# Substitutions in a minibinder against FKBP10

The target was an FKBP-type PPIase domain of mouse peptidyl-prolyl cis-trans isomerase FKBP10.

Target sequence: GDFIRYHYNCSLLDGTRLFSSHDYEAPQEITLGANKVIEGLDRGLQGMCVGERRQLIVPPHLAHGENGARGVPGSAVLLFEVELVSRE

Starting minibinder: QPSKVELKKVGDKYIVKIDDKRDGIEYVAEDGTKISDNLYEFDNEEDAKEFVELVKKVLKQLDQ

Computed backbone of the complex, before any changes:
Amino acid sequence: GDFIRYHYNCSLLDGTRLFSSHDYEAPQEITLGANKVIEGLDRGLQGMCVGERRQLIVPPHLAHGENGARGVPGSAVLLFEVELVSRE
Amino acid sequence: QPSKVELKKVGDKYIVKIDDKRDGIEYVAEDGTKISDNLYEFDNEEDAKEFVELVKKVLKQLDQ
Repeated sequence: GDFIRYHYNCSLLDGTRLFSSHDYEAPQEITLGANKVIEGLDRGLQGMCVGERRQLIVPPHLAHGENGARGVPGSAVLLFEVELVSRE
Repeated sequence: QPSKVELKKVGDKYIVKIDDKRDGIEYVAEDGTKISDNLYEFDNEEDAKEFVELVKKVLKQLDQ
């Protein structure tokens, strides 16, 4: 997988904001397919062009499932707003 | 008017068509293939129906 840098905002469908890369004032850096992020985000980032912005709807079975995680309720559908900053 | 989602069988595939005016929304499907922003393809009906329910839930929320 490619090494990428990207920004994201993660929220629930009702608009409740959960996490954002902007809180750290730097884009996230990952190698796609290396299990560094939830599966739905990994899949959603694949195939994006540099500079592209997308909204990704991630069902719970590709996120935190029925049990949820810290700050994420169980069975949550997540909305990611993503922007691909770079690809190597 | 309100967005909607339709499911049709075409040959051996199940096609989900999303009628939504908004651009750039991608539904991440575990067992389906995105053909375009508004068109998804599945190999079996159960997976397609689960996807339809997800899309209906999302569209209902976003249309508000």

All structures and effects on binding were computational predictions, not measurements.

## The binder's third strand and the loop after it

Step 1 made the substitution Tyr27→Phe in the binder's third strand, where the tyrosine lay against target Ile57. With it, the binder was predicted to bind less tightly, and the starting design remained the current lead. Phe27 still met Ile57, but in the binder's first helix, Lys57 lost contact with target Leu13 and Gln61 with target Asp14. The local contacts did not explain why removing the hydroxyl mattered.

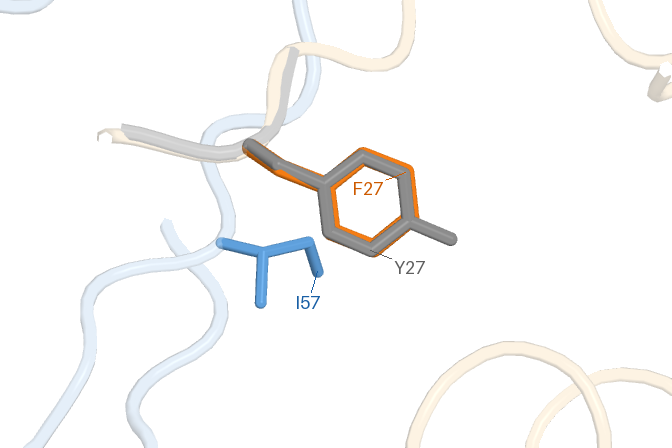
Binder Tyr27→Phe beside target Ile57, with the old side chain in gray, the new one in orange and the target in blue. Dashes in these pictures mark polar contacts in a single prediction; a bond that most other predictions lack is treated as absent in the text.

Step 2 tried Glu30→Gly in the following loop. The glutamate had hydrogen-bonded to target His61 and rested against target His61 and Leu62, while its backbone bonded to target Arg43. When glycine was introduced, predicted binding declined. Of those contacts only the backbone bond survived, and binder Ala29 lost its own bond to Arg43. Removing the side chain probably uncovered this patch and loosened the loop.

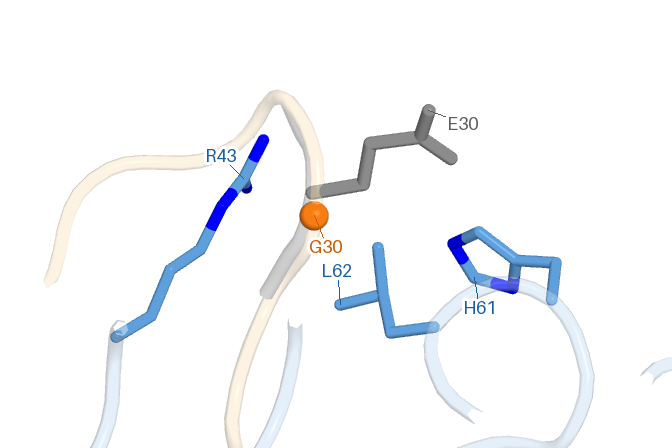
Binder Glu30→Gly with target Arg43, His61 and Leu62.

Step 3, Glu26→Tyr, changed a strand residue that touched target Leu56 and paired backbone to backbone with target Gln55 and Ile57. The predicted outcome was essentially no change in affinity, and it was not kept. Tyr26 preserved these contacts and also reached target Arg54, while the helix lost the same contacts as in step 1. Pairing through the backbone may have made the side chain less important.

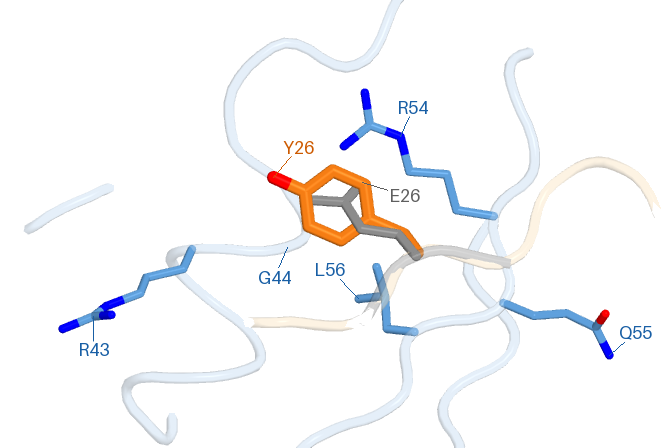
Binder Glu26→Tyr with target Arg43, Gly44, Arg54, Gln55 and Leu56.

## The helix and the neighboring strand and loop

Step 4 placed Leu54→Phe in the binder's first helix, where leucine contacted target Ile57 and Val77. The computed outcome for target engagement was an improvement, and this design became the current lead. Phe54 retained both partners and added target Pro59, although some contacts elsewhere dropped away. The broader aromatic side chain probably covered this nonpolar surface more fully.

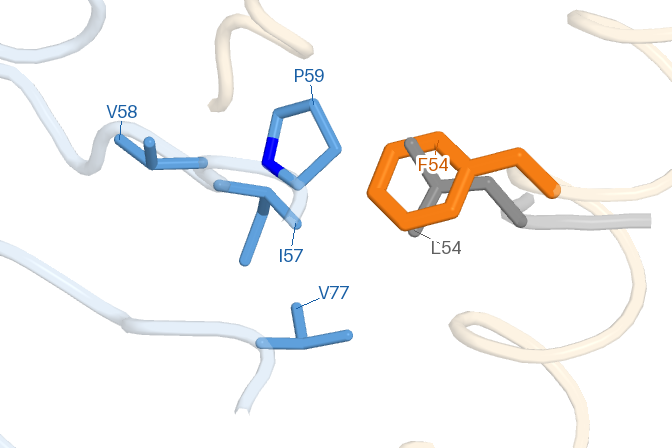
Binder Leu54→Phe with target Ile57, Val58, Pro59 and Val77.

Step 5 combined Tyr27→Phe/Ala29→Phe/Glu30→Pro. Binder Tyr27 had touched target Ile57, both loop residues had backbone bonds to target Arg43, and Glu30 lay against target His61 and Leu62. With these substitutions, the modelled binder held the target about as tightly as the current lead, which stayed in place. All those contacts persisted. Proline, unlike glycine, still covered His61 and Leu62, though offsetting effects among the substitutions could not be excluded.

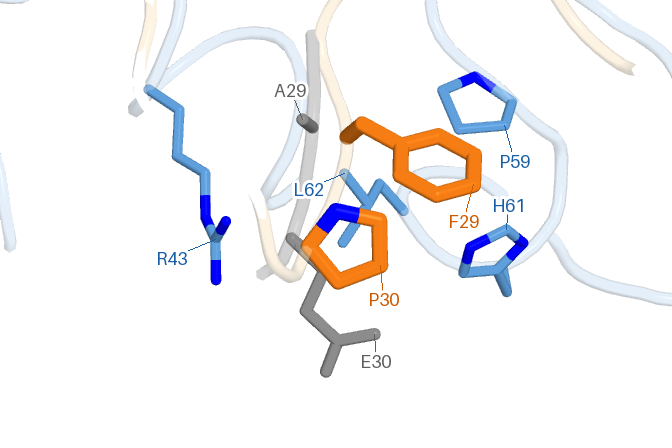
Binder Ala29→Phe/Glu30→Pro with target Arg43, Pro59, His61 and Leu62.

Step 6 tested Ile25→His at a strand position resting against target Gln55. When histidine entered the current lead, predicted binding held steady, and it was not adopted. His25 touched both Gln55 and target Ile57, but binder Phe54 lost Ile57 and binder Gly24 lost its backbone bond to Gln55. Contacts seemed to have been redistributed without net benefit.

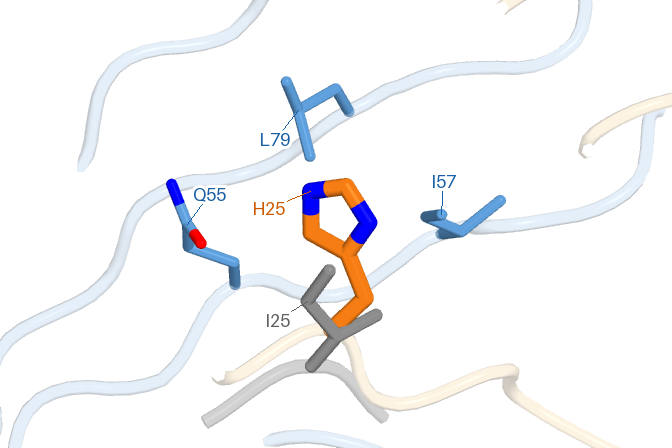
Binder Ile25→His with target Gln55, Ile57 and Leu79.

Step 7 applied Ile25→Leu/Val28→Phe/Glu30→Leu. Binder Val28 had sat against Gly40 and Arg43 of the target's helix, its backbone bonded to target Ile57. Ile25 had touched target Gln55, and Glu30 target Arg43, His61 and Leu62. The prediction was a large loss of affinity. Phe28 touched a wider area but lost the backbone bond, and Leu30 only grazed His61. The bulky ring may have pried the paired strands apart, although its effect was not isolated.

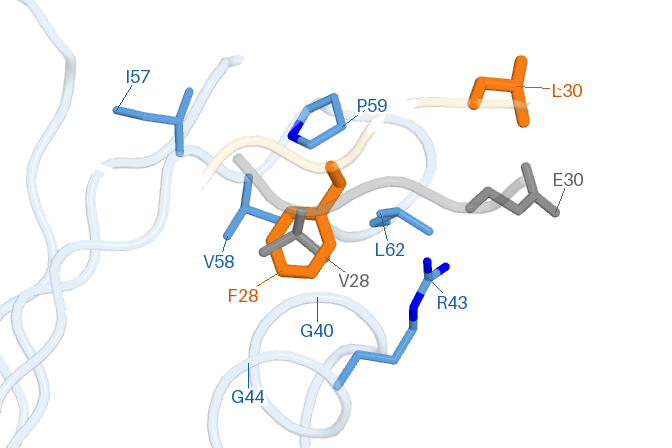
Binder Val28→Phe/Glu30→Leu with target Gly40, Arg43, Gly44, Ile57, Val58, Pro59 and Leu62.

Step 8, Tyr27→Met, replaced the ring lying on target Ile57 with a flexible chain. The outcome for modelled engagement was a loss. Met27 still reached Ile57, but binder Phe54 no longer did, and binder Glu30 stopped resting against target His61. An aromatic ring here may have helped hold the neighboring side chains in position.

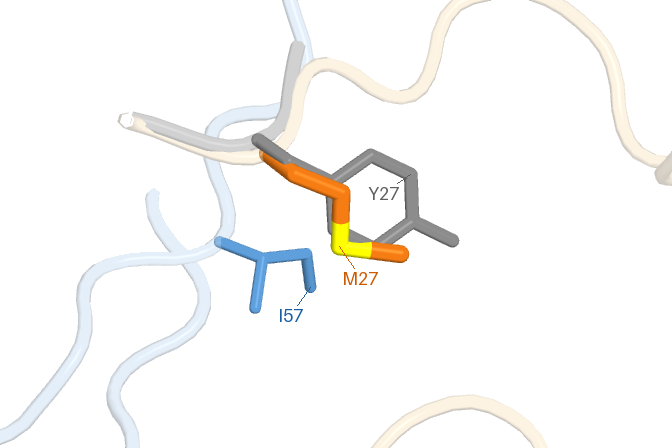
Binder Tyr27→Met beside target Ile57.

## Along the target's helix, strand and His61 loop

Step 9 introduced Val28→Leu, at the strand position that contacted target Gly40 and Arg43 and paired with the backbone of target Ile57. With leucine, the binder was predicted to bind slightly more tightly, making this the current lead. Leu28 kept those interactions and extended to target Leu56 and Val58. Its extra carbon probably filled the space between the target's helix and strand a little better without disturbing the pairing.

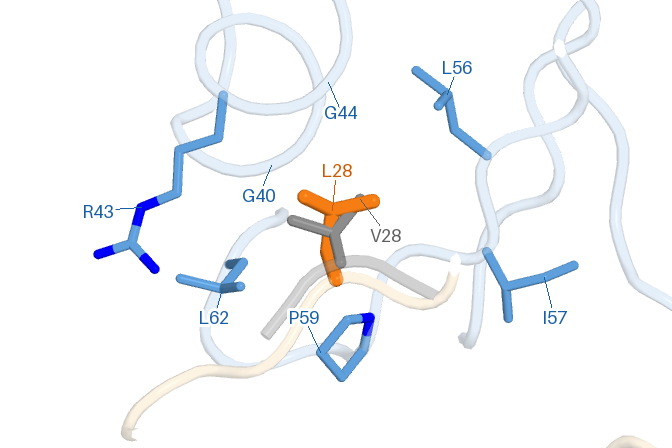
Binder Val28→Leu with target Gly40, Arg43, Gly44, Leu56, Ile57, Pro59 and Leu62.

Step 10 examined Ile25→Leu alone, the isoleucine by now touching target Gln55 and Ile57. On its introduction, computed binding stayed about level, and the current lead was retained. Leu25 kept Gln55 but gave up Ile57, while binder Glu30 gained a hydrogen bond to target His61. As with histidine, the exact shape at position 25 seemed to matter little.

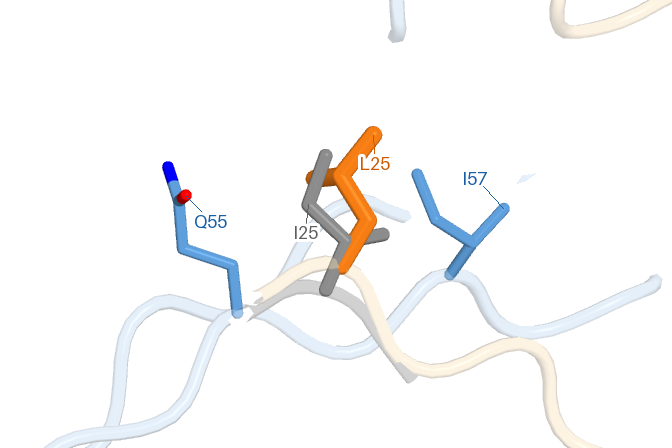
Binder Ile25→Leu with target Gln55 and Ile57.

Step 11 grouped Ile25→Leu/Tyr27→Phe/Leu28→Val along the strand. Binder Ile25 had met target Gln55 and Ile57, Tyr27 had met Ile57, and Leu28 had nestled among target Gly40, Arg43, Leu56 and Val58. Predicted affinity was about unchanged, and the set was not kept. Positions 25 and 27 held their partners, while Val28 traded Leu56 and Val58 for target Leu62. A new hydrogen bond from binder Glu30 to target His61 may have offset the smaller side chain.

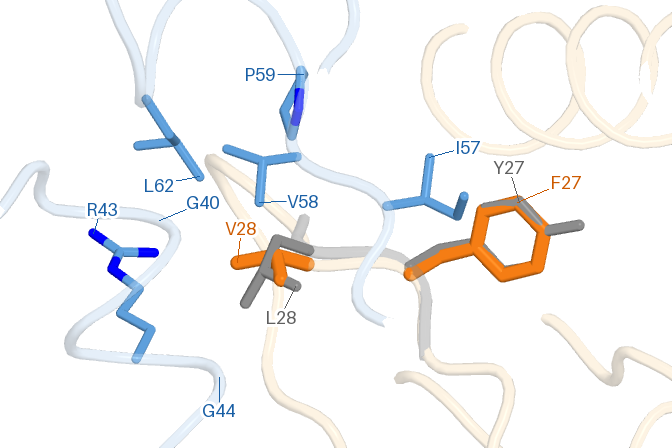
Binder Tyr27→Phe/Leu28→Val with target Gly40, Arg43, Gly44, Ile57, Val58, Pro59 and Leu62.

Step 12 made Ala29→Tyr in the loop, where alanine had offered only a backbone hydrogen bond to target Arg43. The expected result for target engagement was a loss. Tyr29 kept that bond and added contacts with target Pro59 and His61, while binder Leu28 lost target Val58. Burying the hydroxyl without a partner might have been costly, but the contacts gave no clear cause.

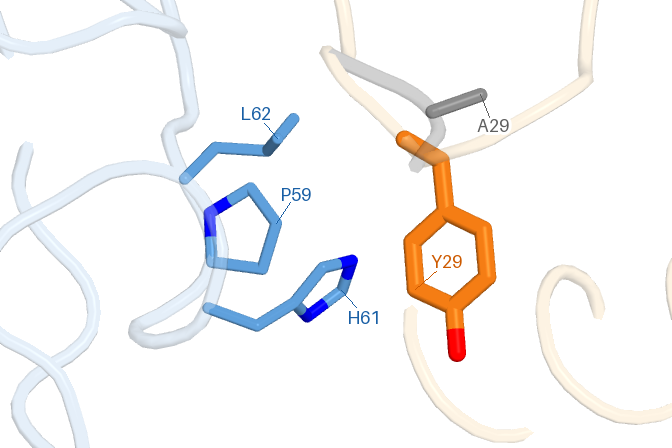
Binder Ala29→Tyr with target Pro59, His61 and Leu62.

Step 13, Glu30→Gln, removed the charge from a loop residue then resting on target His61. With glutamine, the binder was expected to bind about as tightly, so glutamate stayed. Gln30 kept the contact and added a hydrogen bond to His61. Taken with the glycine result, this suggested that having a side chain here mattered more than its negative charge.

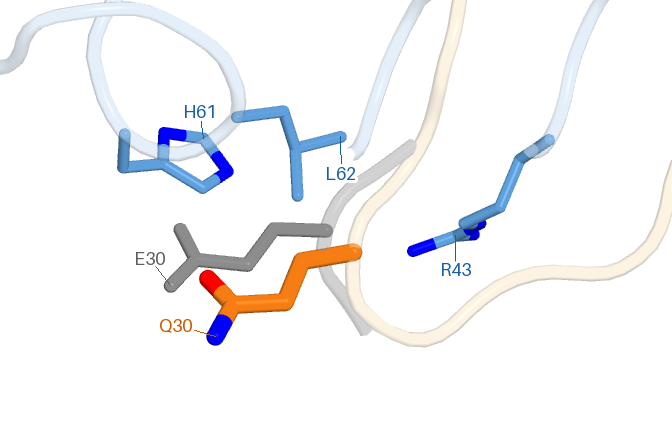
Binder Glu30→Gln with target Arg43, His61 and Leu62.

Step 14 put Leu28→Trp into the space bounded by target Gly40, Arg43, Leu56 and Val58, beside the backbone bond to target Ile57. When tryptophan was introduced, predicted binding fell sharply. The binder could no longer be placed reliably on the target, so no new contacts could be assigned. The indole was probably too large, consistent with the design carrying Phe28 in step 7.

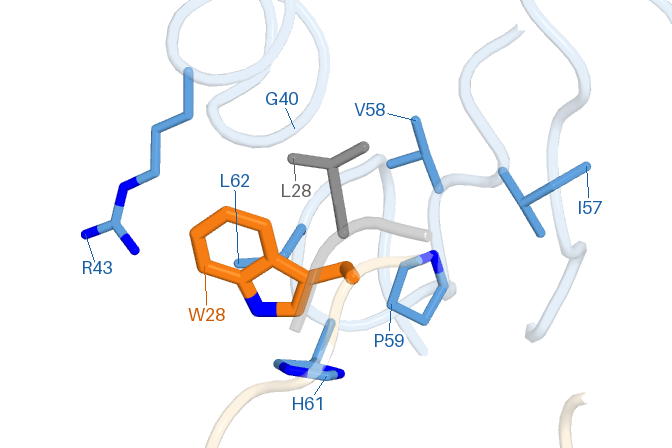
Binder Leu28→Trp with target Gly40, Arg43, Ile57, Val58, Pro59, His61 and Leu62.

## The third strand and the loops at both ends

Step 15 combined Asp23→Lys/Ile25→Leu/Ala29→Phe. Binder Asp23, in the loop before the strand, had no consistent target contact; Ile25 touched target Gln55 and Ile57; and the Ala29 backbone bonded to target Arg43. The predicted outcome was a gain of affinity, and all three entered the current lead. Lys23 only brushed Gln55, Leu25 rested on it, and Phe29 kept the backbone bond while meeting target His61. Since Leu25 alone had been neutral, the gain probably came from Lys23, Phe29 or the combination.

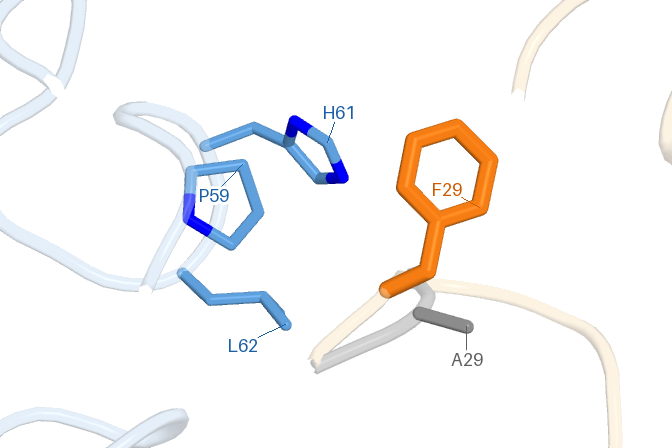
Binder Ala29→Phe with target Pro59, His61 and Leu62.

Step 16 tried Gly24→Leu at a loop residue that by then only skimmed target Gln55. The computed effect on engagement was a loss. Leu24 nevertheless lay against Gln55 and formed a backbone hydrogen bond with it, and binder Leu25 reached target Ile57. These added contacts did not explain the result. The loop may have needed a backbone shape that glycine adopts more easily.

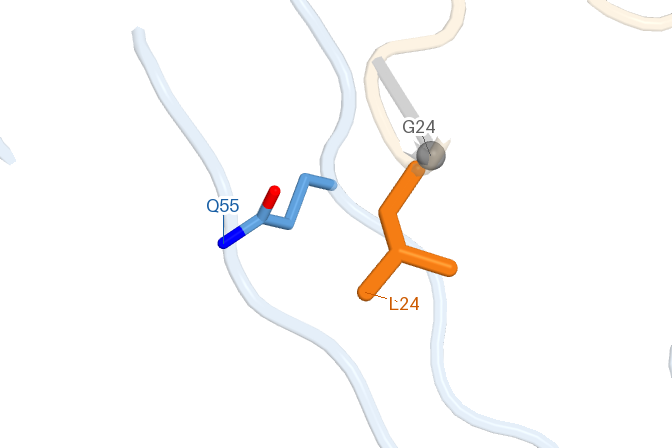
Binder Gly24→Leu beside target Gln55.

Step 17 paired Glu26→Gln/Tyr27→Phe. Binder Glu26 then formed a salt bridge with target Arg54, touched target Leu56 and paired with the backbone of target Gln55 and Ile57, while Tyr27 lay on Ile57. With both substitutions, the binder was predicted to bind slightly more tightly and became the current lead. The salt bridge disappeared and the rest remained, leaving the small gain unexplained. Phe27 alone had been unfavorable in the starting design, so either Gln26 or the changed surroundings may have made the difference.

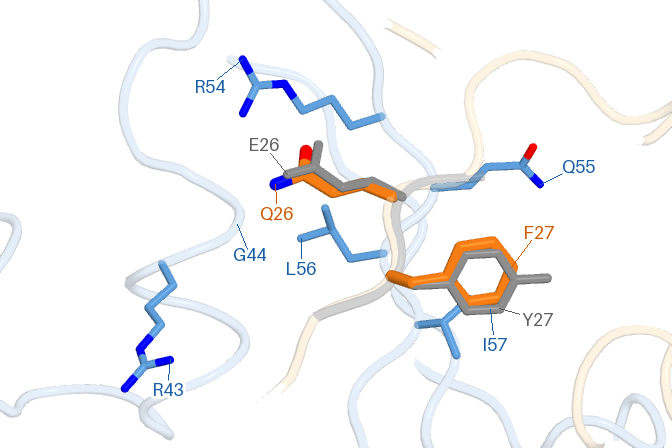
Binder Glu26→Gln/Tyr27→Phe with target Arg43, Gly44, Arg54, Gln55, Leu56 and Ile57.

Step 18 tested Leu28→Val alone, the leucine now contacting target Gly40, Arg43, Leu56 and Ile57. When valine was put into the current lead, modelled binding declined. Val28 kept those partners and added target Val58, but binder Gln26 lost Leu56 and binder Phe29 lost its backbone bond to Arg43. The shorter side chain may have shifted how the strand sat, and the preference for leucine agreed with step 9.

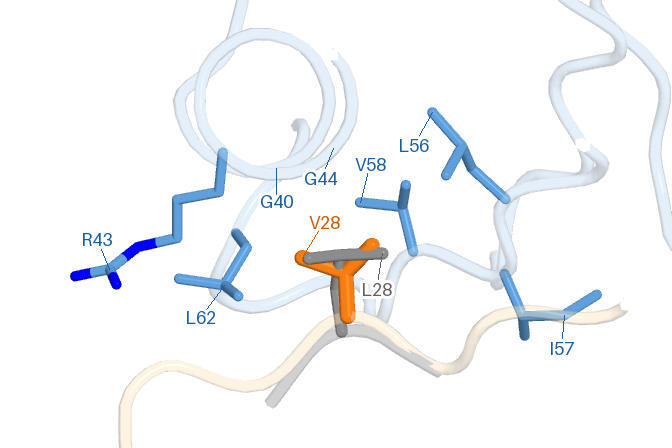
Binder Leu28→Val with target Gly40, Arg43, Gly44, Leu56, Ile57, Val58 and Leu62.

Step 19 made Leu28→Val/Glu30→Pro, changing the same leucine together with the glutamate resting on target His61. The prediction was a loss of affinity, and the current lead stood. Pro30 contacted target His61 and Leu62 and made a backbone bond to target Arg43, but binder Gln26 again lost target Leu56, and the binder's own Leu62 left target Leu13. Proline's added contacts apparently did not make up for the valine.

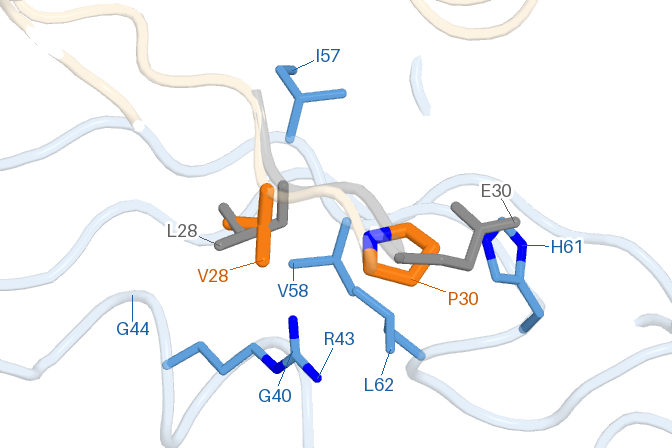
Binder Leu28→Val/Glu30→Pro with target Gly40, Arg43, Gly44, Ile57, Val58, His61 and Leu62.

## The whole interface

The best design came from step 17 and carried Asp23→Lys/Ile25→Leu/Glu26→Gln/Tyr27→Phe/Val28→Leu/Ala29→Phe/Leu54→Phe. Its interface was modelled with confidence, and it was predicted to bind far better than the starting design.

Final sequence: QPSKVELKKVGDKYIVKIDDKRKGLQFLFEDGTKISDNLYEFDNEEDAKEFVEFVKKVLKQLDQ

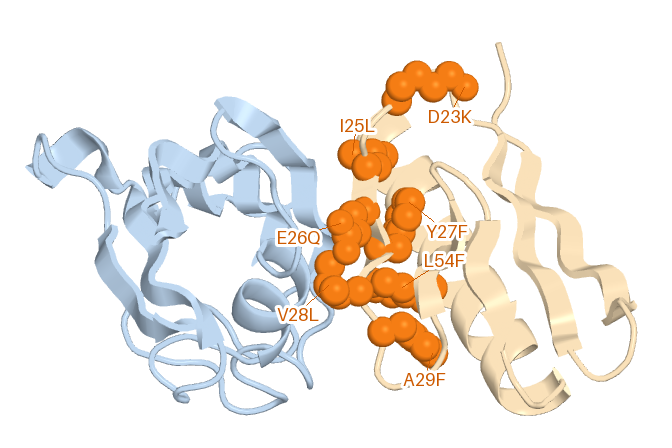
The final complex, with the target in pale blue, the binder in pale orange and the side chains that differ from the start as orange spheres.

The predictions favored a binder strand paired with the backbone of target Gln55 and Ile57 through positions 26 and 28, with nonpolar side chains around it. At binder position 28, facing target Gly40 and Arg43, they preferred leucine, with valine second. At position 54 they favored phenylalanine spanning target Ile57, Pro59 and Val77, the clearest gain from a single substitution. Binder Val58, Gln61 and Leu62 covered target Leu13 but were never varied.

Elsewhere on the binder, the predictions favored glycine at 24, an aromatic ring at 27 against target Ile57, and a side chain at 30, charged or neutral, that reached target His61. Positions 25 and 26 were tolerant, and the salt bridge to target Arg54 appeared dispensable. Lys23, Gln26, Phe27 and Phe29 were adopted only in combinations, so their separate benefits remained uncertain.

The models argued most strongly against large aromatic side chains at binder position 28, and also against leucine at 24, methionine at 27, tyrosine at 29 and glycine at 30. Added contacts alone were a poor guide to predicted affinity: extra bulk seemed to help only where it fitted the target's surface and preserved the central strand pairing.